Engineer: What surface does this antibody Fv cover on its target, a GCN5 family acetyltransferase from Enterobacteriaceae?

The target is: MSVVSNRGGRSLGAARTFVVCKRDTKQVVGFYSLATGSVNHVEAMGSLRRNMPDPIPVIILARLAVDVSYRGQGLGADLLHDAVLRCYRVAENIGVRAIMVHALTEEAKNFYLHHGFKASQTQERTLFLKLPQ

The starting Fv is: VH: QVQLVQSGAEVKKPGSSVKVSCKASGGSFIDYAFSWVRQAPGQGLEYLGYILPLLGYTNYNEKFKGRVTITADKSTSTAYMELSSLRSEDTAVYYCARDTNGDSRYIGSLAVWGQGTMVTVSS VL: DVVMTQSPLSLPVTLGQPASISCRSSQSLYSELRGNRLNWFQQRPGQSPRRLIYKGSNRDSGVPDRFSGSGSGTDFTLKISRVEAEDVGVYYCMQNLQPPLTFGQGTKLEIK

Predicted complex (target, then binder):
Amino acid sequence: MSVVSNRGGRSLGAARTFVVCKRDTKQVVGFYSLATGSVNHVEAMGSLRRNMPDPIPVIILARLAVDVSYRGQGLGADLLHDAVLRCYRVAENIGVRAIMVHALTEEAKNFYLHHGFKASQTQERTLFLKLPQ
Amino acid sequence: QVQLVQSGAEVKKPGSSVKVSCKASGGSFIDYAFSWVRQAPGQGLEYLGYILPLLGYTNYNEKFKGRVTITADKSTSTAYMELSSLRSEDTAVYYCARDTNGDSRYIGSLAVWGQGTMVTVSS
Amino acid sequence: DVVMTQSPLSLPVTLGQPASISCRSSQSLYSELRGNRLNWFQQRPGQSPRRLIYKGSNRDSGVPDRFSGSGSGTDFTLKISRVEAEDVGVYYCMQNLQPPLTFGQGTKLEIK
């Protein structure tokens, strides 16, 4: 299983989408998107905002989705792992401090909590994962 | 050329705990799952669980009912397995293993193995 | 849990002759996304296990081409085209379709 970028030069640079396809096909069975953004201190969790500018520079995990026919096979966790690893590499060279995600459902929120994300103190379905400095 | 070097042999009393380390070198530590497998004398291989160091996600074999704890220290590239409430049946060689390809990052195929750590539980 | 059953459990082989080890799973190990979730390991006397084959048929780097894996779904086979003295040891199949990872009982290969 490989995750490849599917958003080329037509993108205005607002987001990059990464996809996984069924073996030997171009049938997309899952994807996620990354974008840059920022978070005000009032919206951030305490440990995230210490010694930080306001607003805090973040990477937004805009979408993470798996085709319903392929759920239950660990694909969502694989996509999340790929996204976080990619953000870790970005943070080595660029001053981003966290990954932020908006969970659309309680199920999605629980998925991110299970994988080490922490809920915002002001927005229950907004979650953060702190990146290394 | 990933290498996994485990801590040395241990002799333990029943009811105590053991913590085995597995230091990775020669490759990325955070990219892949680290799994723990044991082998009692003259017996086959038995899975204990794994960790994904990047996120700290763990999966444990329910057979051990919470006696096993697997952790990772990204700063030292070291995975750990702790087994508590030891019994004589826990006498085994304990192996760590890691995947070297990305096709199953959280359900590893155990591509690279440590040298093993003999844990002997006796009174 | 996925049950993995190997046969034979003991395999005496004349040097230079072929050997074949069967592994059967209690459910299909095929994943549309990840292929066959079946692995083969060799454990020489006194050593750690060494992976030989992954995804049912893919040989690891450094593994001699006399080793091959085949099969799909629930039935898999490890073959050694010409057994050499260094092949003595115990061979295990393992599924990594779903946790807990489970192994076959092992097949002890000996030169007779």

Analyst: It covers a helical face and neighbouring loops, where hydrophobic side chains lie beside charged ones. All structures and outcomes here are computed predictions, and real binding may differ. Numbering is sequential along each chain. HC and LC mark the antibody's heavy and light chains, and unmarked residues are the target's.

Engineer: The first candidate is HC Y106R + LC R34Y. What do the original residues touch?

Analyst: HC Tyr106, in CDR-H3, rests on Ala77 and Asp78. LC Arg34, in CDR-L1, pairs with Asp78 and hydrogen-bonds to the Gln73 backbone. Predicted binding is improved, making this the baseline. HC Arg106 takes over the salt bridge and bonds to the Gln73 and Gly74 backbone, while LC Tyr34 meets Met1 and hydrogen-bonds to Asp78. The acid probably benefits from this arrangement, though neither substitution earns credit alone.

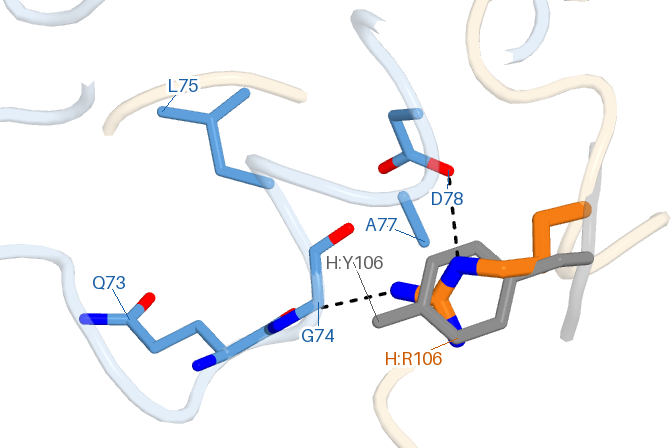
HC Y106R, with the old side chain gray, the new one orange and target residues including Gln73, Gly74 and Asp78 blue. These views use one predicted model apiece and draw its polar contacts as dashes; some don't hold up in repeat predictions, and the text doesn't count them.

Engineer: What about HC D31N + HC L55I?

Analyst: HC Asp31, in CDR-H1, forms a salt bridge with Arg89. HC Leu55, in CDR-H2, nestles among Leu80, His81, Val84 and His115. Predicted binding is greatly reduced, with no reliable placement of the antibody. Either the lost charge or isoleucine's different branching could be responsible.

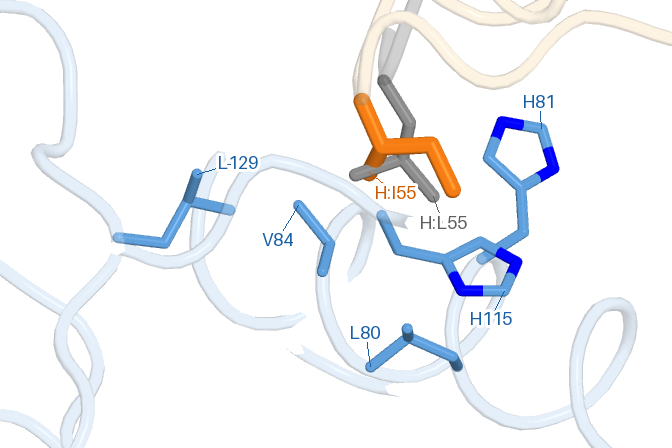
HC L55I beside target Leu80, His81, Val84 and His115.

Engineer: And HC R105K + LC L33Y?

Analyst: HC Arg105 lies against His81 and Leu85, and LC Leu33 against Tyr70 and Leu75. The pair underperforms badly in silico. Its pose is uncertain, so crowding by the larger tyrosine is only a guess.

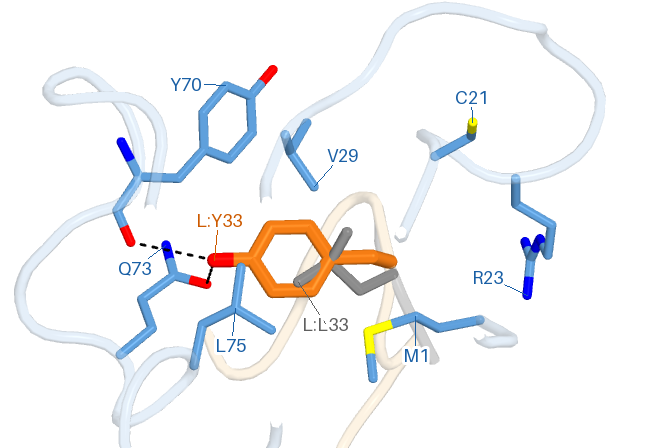
LC L33Y near target Val29, Tyr70 and Leu75.

Engineer: How does HC Y57Q + HC R106L fare?

Analyst: HC Tyr57 covers His114 and His115, while HC Arg106 holds Asp78 and the nearby backbone. This candidate is predicted to bind more weakly. Glutamine keeps only His115, and leucine touches Asp78 and His81 without any polar bonds. Losing those bonds plausibly contributes.

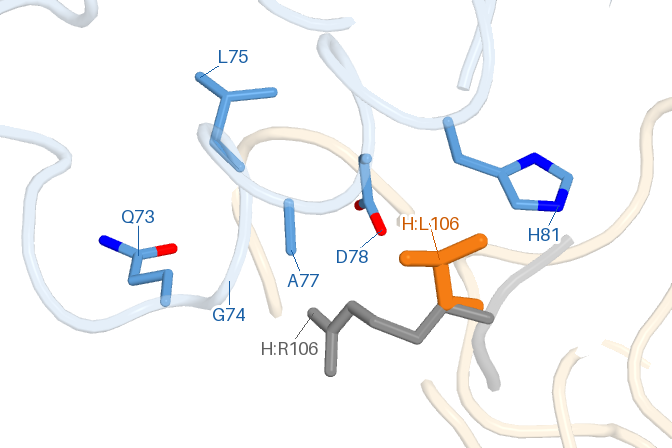
HC R106L with target Gln73, Gly74, Asp78 and His81.

Engineer: What happens with HC L55S + HC D103F?

Analyst: HC Leu55 fills the patch around Val84, and HC Asp103 shares a backbone hydrogen bond with Met1. Predicted binding is reduced. Serine only grazes His115 and Gly116, and phenylalanine finds no lasting partner. Serine is probably too small and polar, although either change could matter.

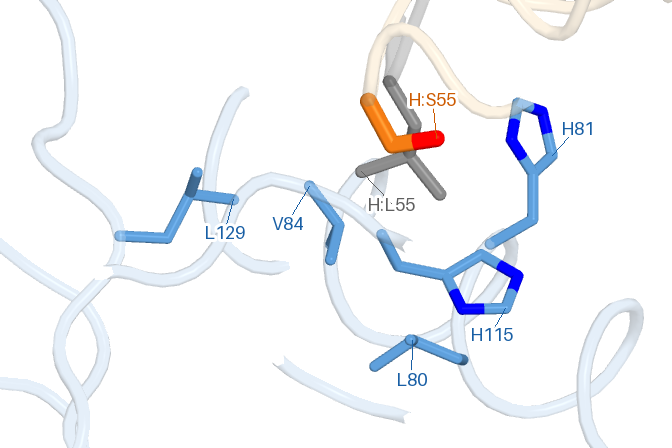
HC L55S beside target His81, Val84 and His115.

Engineer: And HC L55Q alone, replacing that same leucine on the Val84 patch?

Analyst: It is predicted to impair binding. Glutamine still reaches Val84 and bonds to the His115 backbone, but packing on His81 and Leu85 thins across the heavy chain. A hydrogen bond apparently cannot replace leucine's hydrophobic fit.

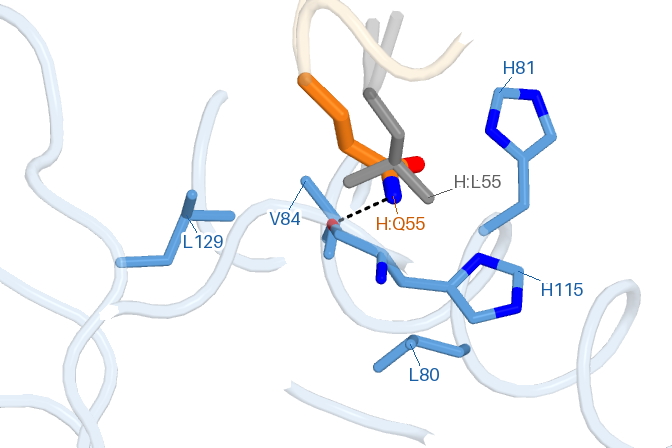
HC L55Q with target Leu80, Val84 and His115.

Engineer: What does HC R106E do, replacing the arginine paired with Asp78?

Analyst: Predicted binding is sharply reduced, and no dependable pose emerges. The likely cause is repulsion between glutamate and Asp78.

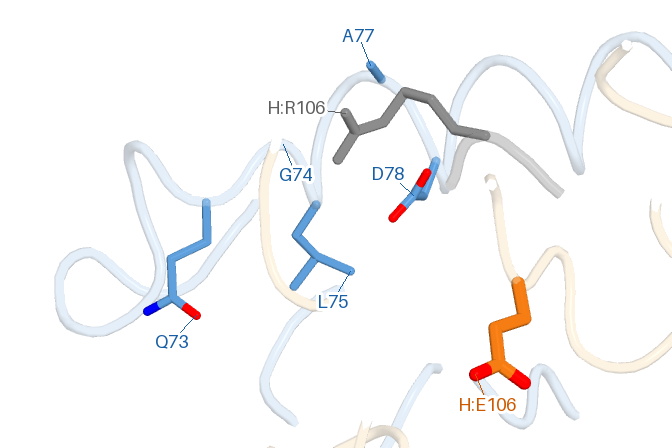
HC R106E overlaid on the baseline pose, near target Gln73, Gly74 and Asp78.

Engineer: How about HC Y57V + HC I107R?

Analyst: HC Tyr57 contacts His114 and His115, whereas HC Ile107 has no consistent partner. This candidate outperforms in silico and becomes the baseline. Valine retains only His115, but HC Arg107 adds a salt bridge to Asp78 and a bond to the Gln73 backbone. These plausibly drive the gain, though they are not isolated, and the His114 contact looks dispensable.

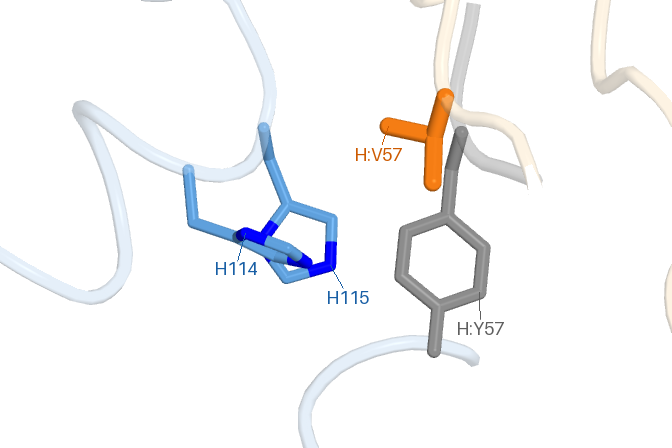
HC Y57V beside target His114 and His115.

Engineer: What about LC L33N?

Analyst: LC Leu33 sits against Tyr70 and Leu75, its backbone bonded to that of Met1. The variant is predicted to bind far more weakly. There is no trustworthy pose to inspect, but a polar amide probably suits that hydrophobic spot poorly.

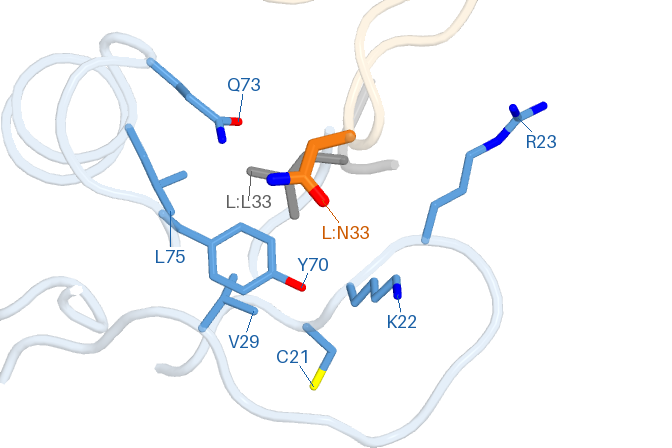
LC L33N near target Val29, Tyr70 and Leu75.

Engineer: And HC R105Y, where the arginine lies along His81 and Leu85?

Analyst: It is predicted to improve binding and is carried forward. Tyrosine contacts Asp78, His81 and Asp82, hydrogen-bonding to the last. A ring with a polar tip seems to fit this helix well enough to offset HC Arg106 losing its salt bridge.

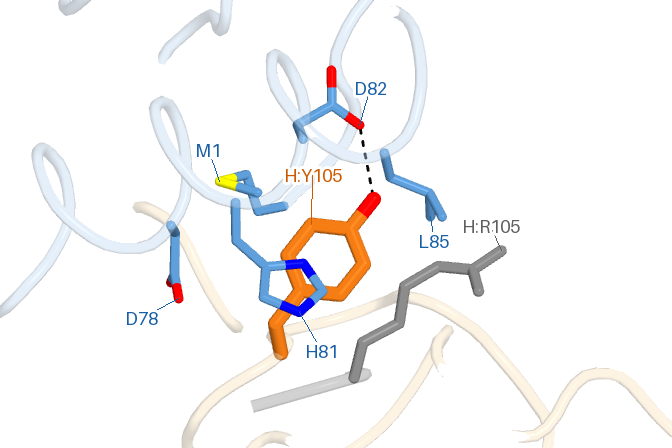
HC R105Y with target Asp78, His81, Asp82 and Leu85.

Engineer: LC Ser31 only brushes Arg23. What does LC S31R do?

Analyst: Predicted binding is greatly reduced. The arginine merely skims Gln73, while backbone bonds to Met1 and Arg23 disappear elsewhere, as does HC Leu52's contact with His81. Its bulk or charge may unsettle the loop near Arg23.

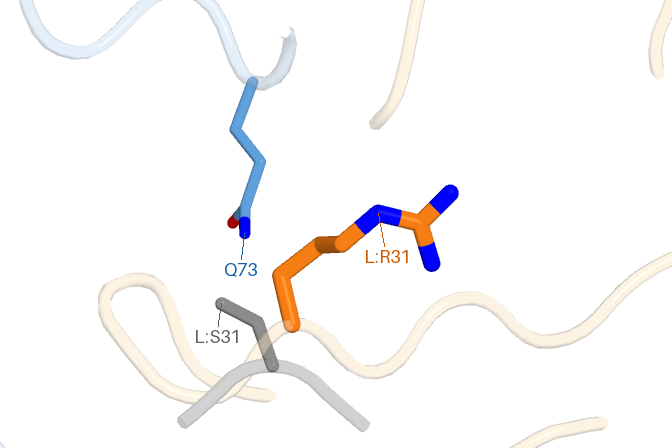
LC S31R beside target Gln73.

Engineer: How does HC R106K + LC L33I compare?

Analyst: By now HC Arg106 just rests on Ala77, and LC Leu33 on Val29, Tyr70 and Leu75. Predicted binding is essentially unchanged, so the baseline stays. Lysine scarcely reaches Asp78, and isoleucine contacts Met1, Val29 and Tyr70. Conserving charge and hydrophobicity seems sufficient, perhaps because HC Arg107 now supplies the salt bridge.

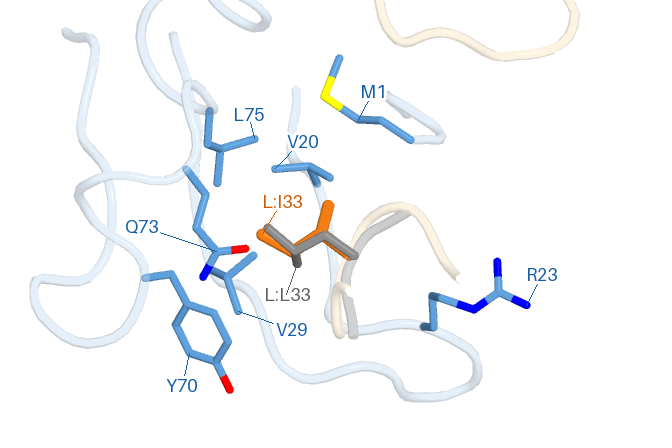
LC L33I among target Met1, Val29, Tyr70 and Leu75.

Engineer: What about HC D31A + LC G35H?

Analyst: HC Asp31 now lies on Leu85, without its earlier salt bridge, and LC Gly35 hardly reaches Arg23. The pair is predicted to bind more tightly and becomes the baseline. Alanine keeps Leu85 and bonds through its backbone to His81, while histidine settles against Arg23. Removing a charge beside leucine may help, as may the added packing.

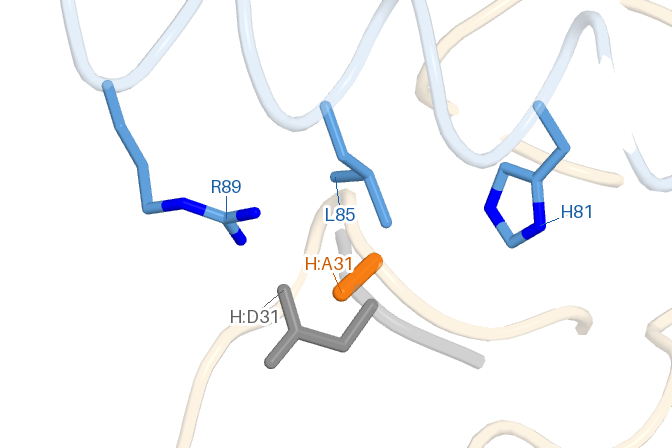
HC D31A near target His81, Leu85 and Arg89.

Engineer: And HC L52H + LC Y34N?

Analyst: HC Leu52 leans on His81, while LC Tyr34 contacts Met1 and hydrogen-bonds to Asp78. This candidate underperforms by a wide margin in silico. Histidine bonds to His81, but asparagine makes only glancing contact with Asp78, and the antibody shifts, shedding contacts with Leu85. Both original side chains may help hold the orientation.

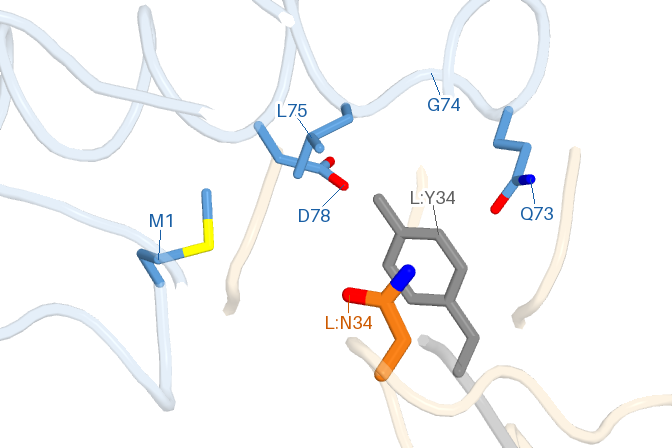
LC Y34N with target Met1, Gln73 and Asp78.

Engineer: What if HC L52Y alone replaces that leucine on His81?

Analyst: Predicted binding is reduced. Tyrosine both touches and hydrogen-bonds to His81, yet HC Ala31 loses His81 and Leu85, and HC Leu55 loses His115. The larger ring appears to displace its neighbours.

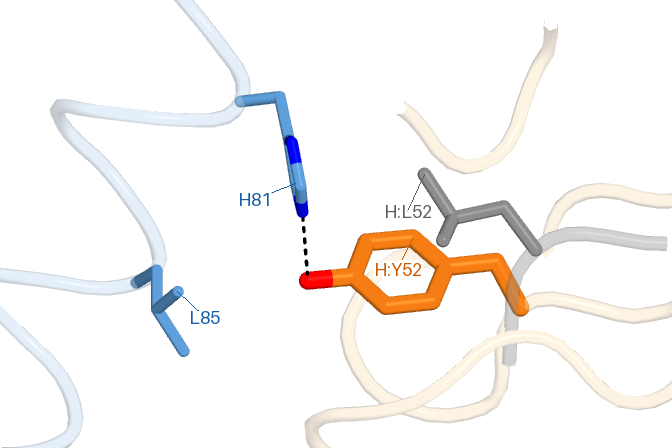
HC L52Y beside target His81 and Leu85.

Engineer: And LC Y34A, at the tyrosine spanning Met1 and Asp78?

Analyst: It is predicted to impair binding. Alanine only brushes Arg23, HC Arg107 loses its salt bridge, and HC Arg106 its bond to Gln73. This suggests the tyrosine also supports the polar network around Asp78.

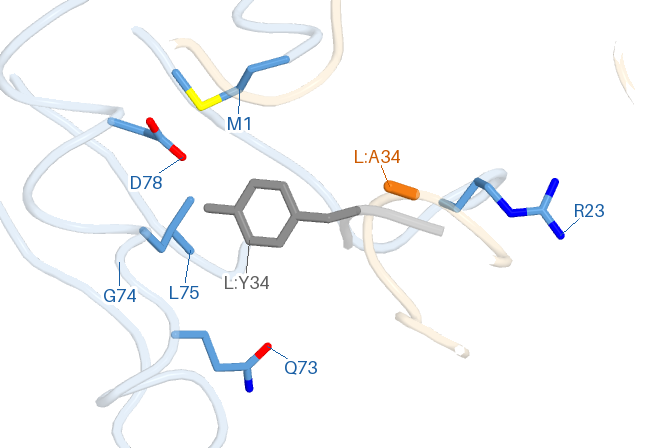
LC Y34A near target Met1, Arg23 and Asp78.

Engineer: Which design is best overall?

Analyst: The one carrying HC D31A + HC Y57V + HC R105Y + HC Y106R + HC I107R + LC R34Y + LC G35H, which is predicted to bind far more tightly than the start.

Its sequence is: VH: QVQLVQSGAEVKKPGSSVKVSCKASGGSFIAYAFSWVRQAPGQGLEYLGYILPLLGVTNYNEKFKGRVTITADKSTSTAYMELSSLRSEDTAVYYCARDTNGDSYRRGSLAVWGQGTMVTVSS VL: DVVMTQSPLSLPVTLGQPASISCRSSQSLYSELYHNRLNWFQQRPGQSPRRLIYKGSNRDSGVPDRFSGSGSGTDFTLKISRVEAEDVGVYYCMQNLQPPLTFGQGTKLEIK

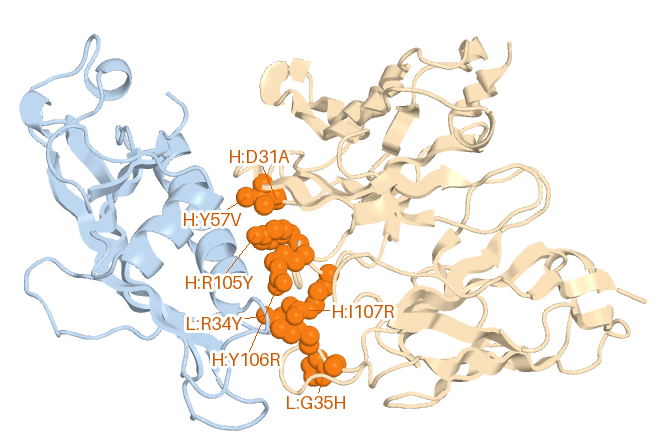
The final complex, with the target pale blue, the antibody pale orange and the substituted side chains as orange spheres.

Engineer: So what does this target want from a binder?

Analyst: Around Asp78 and the Gln73 backbone, the predictions favor positive charge and hydrogen-bond donors: HC Arg107, LC Tyr34 and a basic residue at HC 106. Along the helix from Ala77 to Tyr88, they favor HC Tyr105 beside a nonpolar surface of HC Ile30, HC Ala31, HC Leu52, HC Leu54 and HC Leu55. Against Tyr70 they favor an aliphatic side chain at LC 33, next to the salt bridge from LC Glu32 to Lys22.

They disfavor an acid at HC 106, polar replacements at HC 55 or LC 33, rings at HC 52, arginine at LC 31 and short side chains at LC 34. In these models, a new hydrogen bond tends not to pay when it disrupts the surrounding packing.